# Nanobody substitutions against a TfoX N-terminal domain-containing protein

The target is a bacterial TfoX N-terminal domain-containing protein, and the sequence used here may be just one domain of it.

Target sequence: MPRKPAGKSTLKSNRTSVRKSAPAPDRKSDGFTEFVLDQLAEVRGVTCRAMFGGYGLYQNATFFGIIHRGRLYFKTDERTRTAYVARGMKPFRPNSKQTLKSYYEVPVEVIEDAEQLVTWATQASA

Starting nanobody: EVQLVESGGGLVQPGGSLRLSCAASGFTSSLDVMGWFRQAPGQEREFVALIRLSSGSTDYSDSAKGRFTISRDNAKNTVYLQMNSLKPEDTGVYFCAATKDDTDFTSKDLFDYWGQGTQVTVSS

Predicted starting complex, target first:
């Protein structure tokens, strides 16, 4: 599992997987990130940008997701959050003191099913 | 739904002071962070200051640190930005922003609610 990338201020990716038009800088020695982007290949305009210890996911200009320490989190609202909670998913906690209550972990069974992942990503970016 | 309304902008000479206010209304009990961003013409919106509503802890941009102070009046759901020693470089539209997400990230992308902005002009 990728642990902390080199430092907290920059981003670079060494085990780059060439995925179509993902222009974000990769420090990706991170096969999980490559897998997620491949699963979302049919969603036009998906890019990622380095963020503290991970990546932020955008669809065009809309920030909709976070990849952090091998886990994927999507933005939720009151309507969409129910499906995450029903599967026992929890909000993103970047550290022991902070919680991003709008972002919930995407279940592995959804990540592994590209059709479902695209559906959930589209809801998160809507 | 949350609505944010800024006030207190205006024209001031360099070295002067202004106090901006942001009144939050609606379903505000879910908010964790409020803050201020600013935008100069032709520039992207940039972070200025934030306050975490539960702890009261604050963060500032490098350009604001030492000159600006963010504070909150819990009784009124209002946050303030006291701006001292103003410089022409501080000119811009100042936006109040809020989010339900408690984070160290100062990115505008994590703030869901925005006011309309108030103009601050620092000119001799």

The site on the target combines strand residues Tyr58, Phe63, Lys75 and Tyr103 with a loop bearing Met51 and Phe52 and another that includes Lys97 through Ser102. The nanobody reaches it mainly through CDR3, its third binding loop. Numbering is sequential along each chain and follows no antibody scheme.

All structures and effects on binding described here are computed, and none is measured. Each trial starts from the running best, initially the starting nanobody, and is compared with it.

## Trial 1: D101K

Binder Asp101, in CDR3, rests against target Leu100, Ser102 and Tyr103, and hydrogen-bonds to Ser102 and the backbone of Lys101 and Ser102. With lysine here, predicted affinity is far lower. No reliable pose emerges, but a likely reason is that lysine cannot accept hydrogen bonds as a carboxylate does.

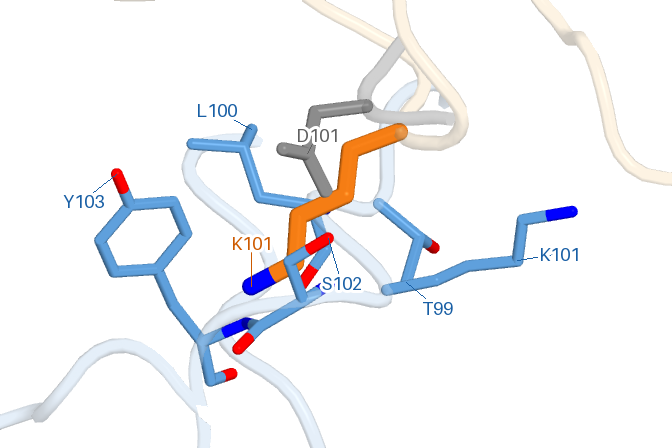
D101K overlaid on the earlier pose, with the old side chain gray, the new one orange and target Thr99 through Tyr103 blue. The close-ups each come from a single predicted structure, whose polar contacts are dashed; only those that persist from model to model count as bonds in the text.

## Trial 2: D101W

The same aspartate, hydrogen-bonded to the target loop, now becomes tryptophan. The variant scores far below the running best and cannot be placed with confidence. Together, lysine and tryptophan suggest that this position needs a small hydrogen-bond acceptor.

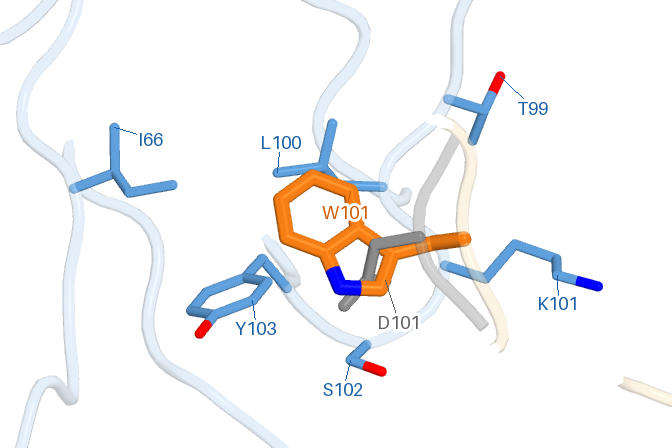
D101W overlaid on the earlier pose, with target Ile66 and Thr99 through Tyr103.

## Trial 3: D109M

Methionine replaces CDR3 Asp109, which hydrogen-bonds to target Tyr58 and lies against that ring and Phe63. The design is predicted to bind much worse. Its pose is uncertain, though hydrophobic contact is plausibly a poor replacement for the bond to tyrosine.

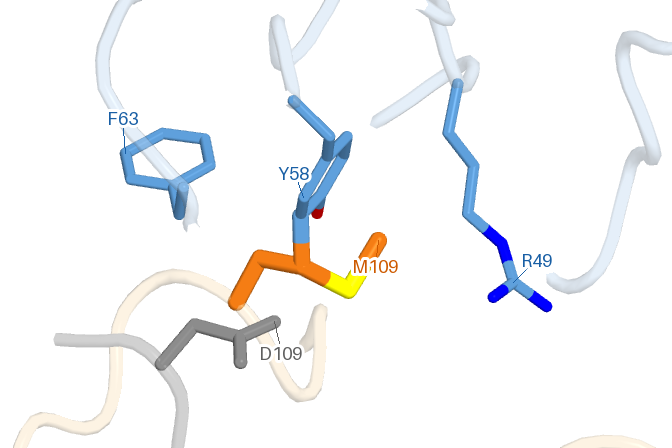
D109M with target Arg49, Tyr58 and Phe63.

## Trial 4: D102H

CDR3 Asp102 contacts target Gln98 and forms a backbone-to-backbone hydrogen bond with Thr99. With histidine, the nanobody is expected to be a weaker binder, so the starting design remains the running best. There is no dependable pose to explain why; perhaps aspartate helps hold CDR3 in shape.

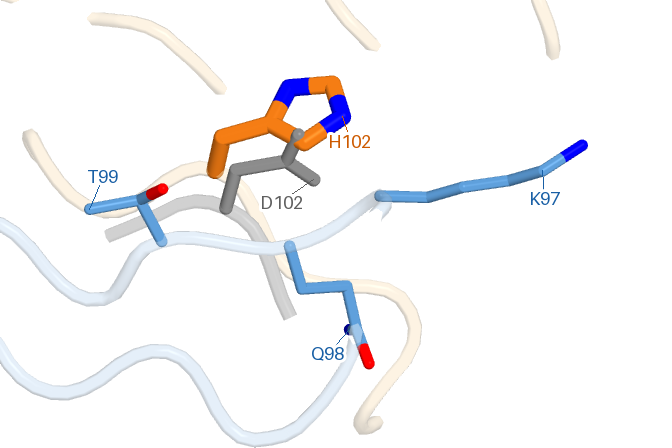
D102H with target Lys97, Gln98 and Thr99.

## Trial 5: D104T

CDR3 Asp104 leans on target Gln98 and hydrogen-bonds to it through both backbone and side chain. When it becomes threonine, the modelled interface improves, and D104T is carried forward.

Threonine still hydrogen-bonds to Gln98. Binder Phe105 gains contact with target Pro94, and binder Leu110 with target Phe52, while binder Asp102 and Thr103 lose their packing against target Gln98 and Leu100, respectively. The neutral, branched side chain may let CDR3 settle closer to the hydrophobic part of the site.

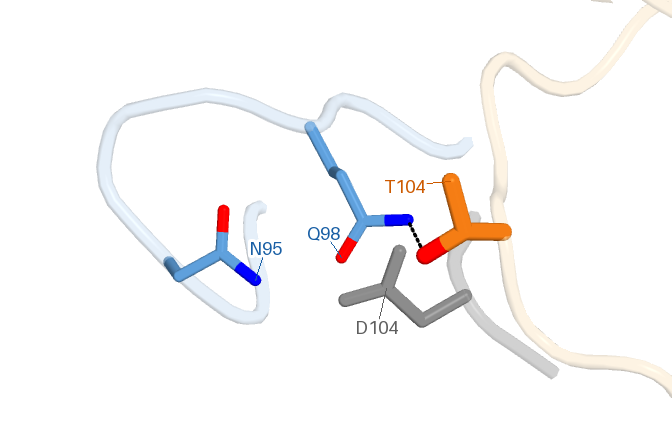
D104T with target Asn95 and Gln98.

## Trial 6: D112Y

Tyrosine takes the place of CDR3 Asp112, the salt-bridge partner of target Lys75. The modelled interface deteriorates sharply. The ring lies against Lys75 but offers no negative charge, which suggests that the charge pairing matters more than contact alone.

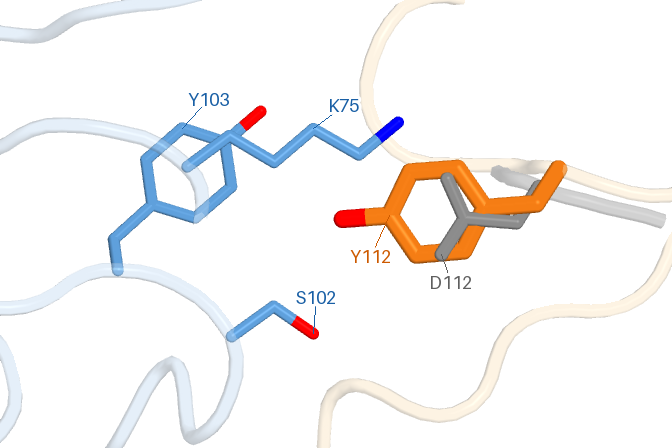
D112Y with target Lys75, Ser102 and Tyr103.

## Trial 7: R52N and T103A

CDR2 Arg52, which only grazes target Lys97, becomes asparagine, and CDR3 Thr103, which brushes target Gln98 and Leu100, becomes alanine. Predicted affinity is lower. Asn52 makes no lasting contact, and Ala103 keeps only a faint one with Gln98. Light contacts may therefore contribute, although the loss cannot be assigned to either substitution.

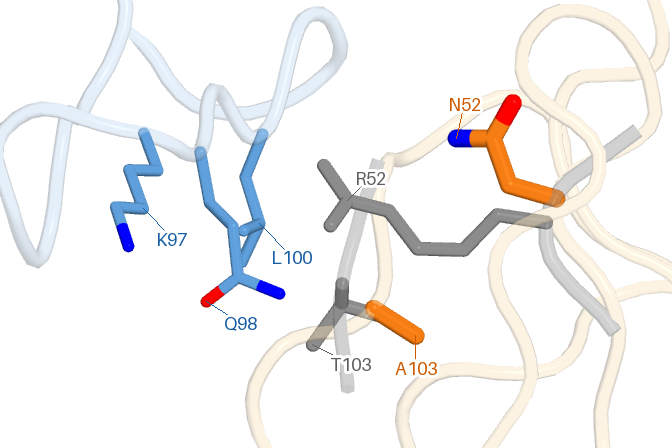
R52N and T103A with target Lys97, Gln98 and Leu100.

## Trial 8: D109F and L110E

In CDR3, phenylalanine replaces Asp109, the partner of target Tyr58, while glutamate replaces Leu110, which nestles among target Phe52, Phe63, Leu100 and Tyr103. This pair scores far below the running best and yields no trustworthy pose. Removing a hydrogen bond and putting a charge in a hydrophobic patch could each be costly, and this trial cannot separate them.

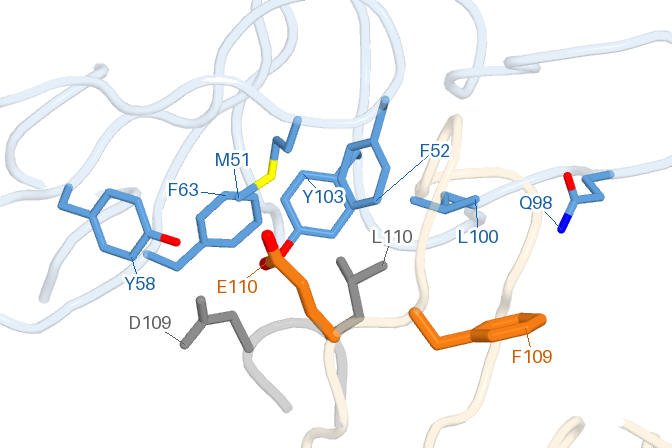
D109F and L110E overlaid on the earlier pose, with target residues including Phe52, Tyr58, Phe63, Leu100 and Tyr103.

## Trial 9: D32E

CDR1 Asp32 forms a salt bridge with target Lys101, and glutamate carries the same charge on a chain one carbon longer. The variant is predicted to bind better and becomes the running best.

Glu32 keeps the bridge and also lies against the lysine, probably helped by its longer reach. Elsewhere, binder Thr103 gains a hydrogen bond to target Gln98 and contact with Leu100, and binder Ser107 meets target Phe52, so some of the benefit may be indirect.

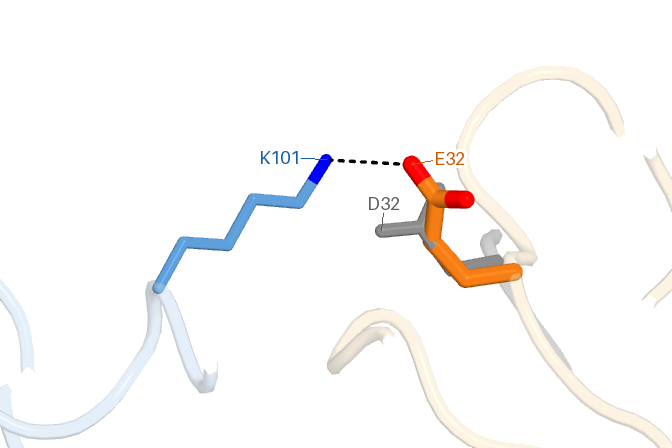
D32E with target Lys101.

## Trial 10: K108I

CDR3 Lys108 sits near target Arg49, another positive charge. Changing it to isoleucine leaves predicted affinity essentially unchanged, and the substitution is not kept. The pose shifts, with Ile108 just skimming target Lys4. Either the repulsion is minor or the shift offsets its removal.

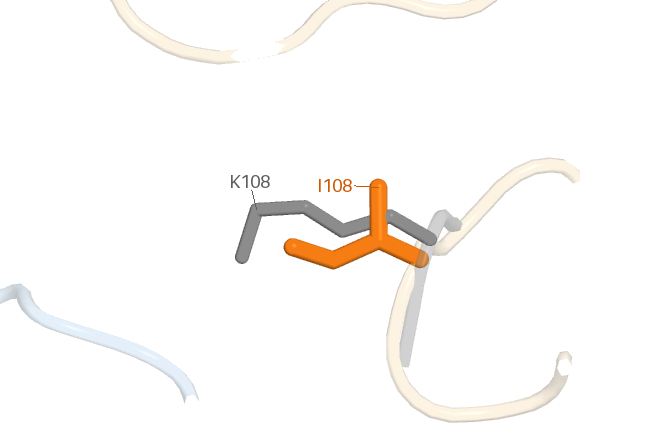
K108I with the old binder overlaid on the new pose and no target residue near enough to draw.

## Trial 11: S55G and S107H

CDR2 Ser55, which has no consistent target contact, becomes glycine, and CDR3 Ser107, which touches target Phe52, becomes histidine. The result is expected to be a stronger binder, and both substitutions are carried forward.

His107 lies against target Met51 as well as Phe52, while Gly55 still has no regular partner. The ring's wider coverage is a plausible explanation, but glycine could also help by changing the conformation of CDR2, and neither substitution is tested alone.

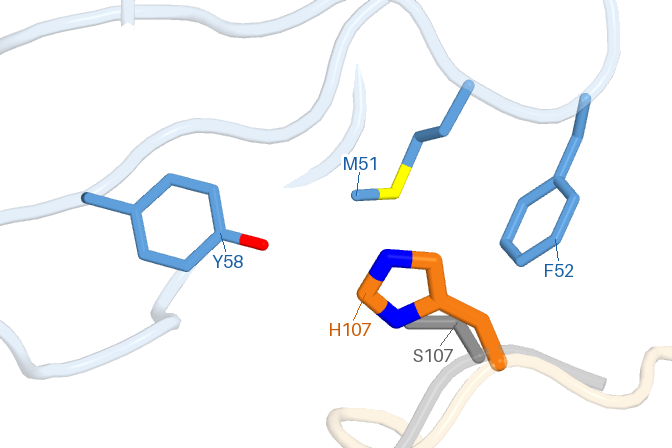
S107H with target Met51, Phe52 and Tyr58.

## Trial 12: D109W

Binder Asp109, still hydrogen-bonded to target Tyr58 and touching Phe63, now becomes tryptophan. Predicted affinity is much lower.

Tryptophan reaches target Met51, Phe63 and Ile66 but gives up Tyr58. Binder Thr104 gains packing against target Gln98, whereas binder Thr103 loses its hydrogen bond and Phe105 its packing there, and binder His107 leaves Met51. Every replacement tried at position 109 is larger and hydrophobic, so the pattern suggests that a compact polar partner for Tyr58 is preferred despite the aromatic surroundings.

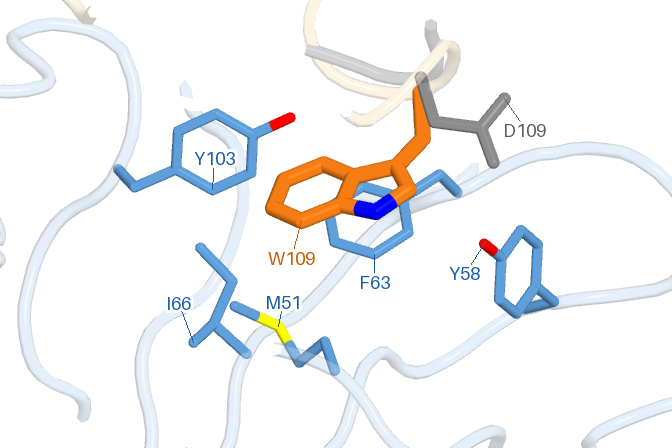
D109W with target Met51, Tyr58, Phe63, Ile66 and Tyr103.

## Trial 13: D102G

Binder Asp102 now holds the target only through its backbone bond to Thr99, and glycine removes its side chain. The modelled interface deteriorates greatly.

The backbone bond survives, and binder Glu32 picks up packing against target Lys101. However, binder Thr103 loses its hold on target Gln98 and Leu100, and binder Arg52 loses a hydrogen bond that the running best makes to the backbone of target Lys97. Taken with D102H, this suggests that aspartate organizes the loop, a role that flexible glycine would fill poorly.

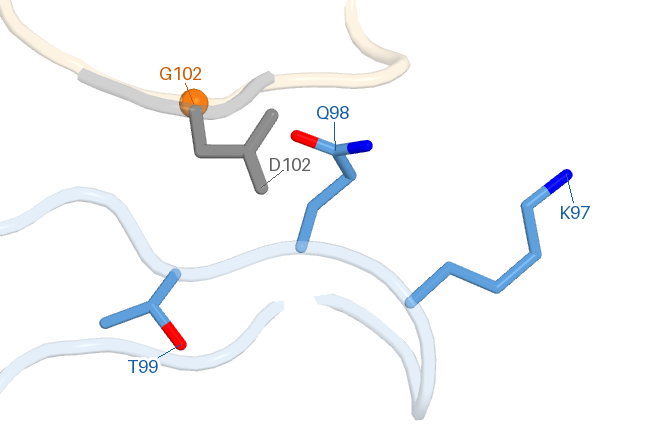
D102G with target Lys97, Gln98 and Thr99.

## Trial 14: F105L

Leucine replaces CDR3 Phe105, whose ring contacts target Phe52, Pro94 and Gln98. The nanobody is predicted to bind far worse. Leucine retains Phe52 and Pro94 but no longer packs against Gln98. Hydrophobicity alone seems insufficient, and the broad, flat ring probably fits this surface better.

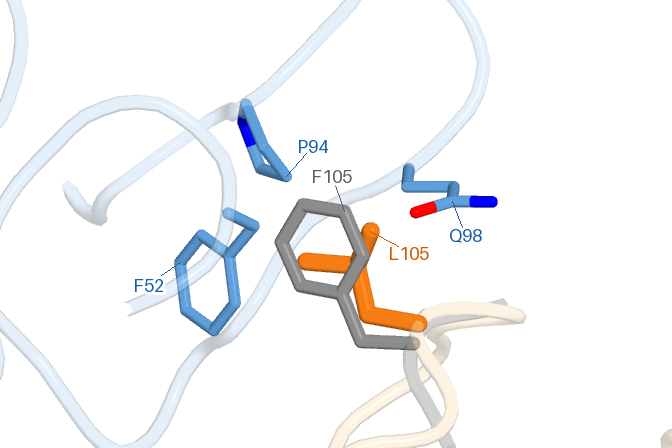
F105L with target Phe52, Pro94 and Gln98.

## Trial 15: T103F

Binder Thr103 hydrogen-bonds to target Gln98 and rests against Leu100. With phenylalanine in its place, the design scores far below the running best. The ring keeps the Leu100 contact, but the hydrogen bond disappears, as does the packing of binder Phe105 against Gln98. Threonine probably suits this spot because it offers both a hydroxyl and a methyl group in little space.

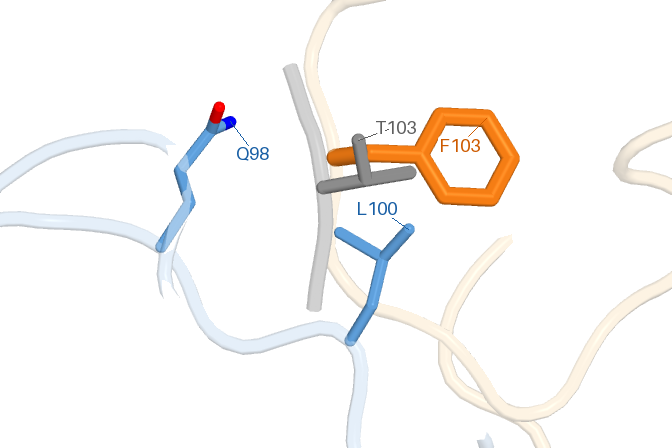
T103F with target Gln98 and Leu100.

## The final design

The best design overall comes from trial 11 and carries D32E, S55G, D104T and S107H. It scores far above the starting nanobody, and its interface is predicted with confidence.

Final sequence: EVQLVESGGGLVQPGGSLRLSCAASGFTSSLEVMGWFRQAPGQEREFVALIRLSGGSTDYSDSAKGRFTISRDNAKNTVYLQMNSLKPEDTGVYFCAATKDDTTFTHKDLFDYWGQGTQVTVSS

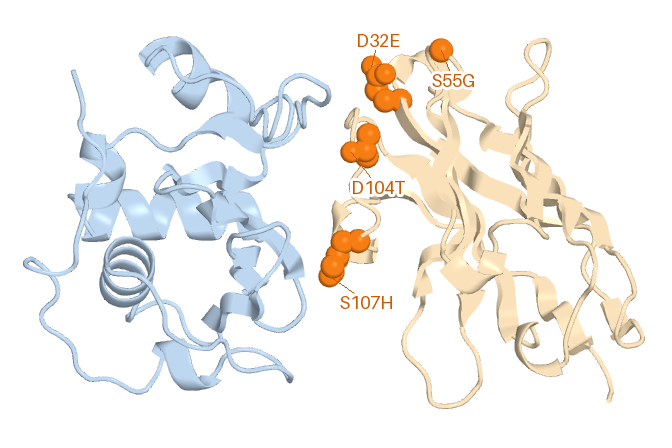
The final complex, with the target pale blue, the binder pale orange and side chains that differ from the start as orange spheres.

## What this target wants from a binder

The predictions favor small polar CDR3 side chains along the target loop from Gln98 to Ser102. Binder Asp101 accepts hydrogen bonds, Thr103 and Thr104 engage target Gln98, and Asp102 pairs backbones with target Thr99 while probably supporting the shape of CDR3.

Over the hydrophobic surface around target Phe52, they favor an aromatic ring at binder position 105, and the best design also has Leu110 and His107 there, although those positions are changed only in paired substitutions. Acidic residues supply the other anchors: binder Asp109 for target Tyr58, binder Asp112 for target Lys75, and the longer binder Glu32 for target Lys101.

The predictions argue against replacing the binder's aspartates at 101, 109 or 112 with bulky side chains, putting glycine or histidine at 102, placing phenylalanine at 103, or trading the ring at 105 for leucine. On this target, added hydrophobic bulk is not predicted to make up for a lost hydrogen bond or salt bridge.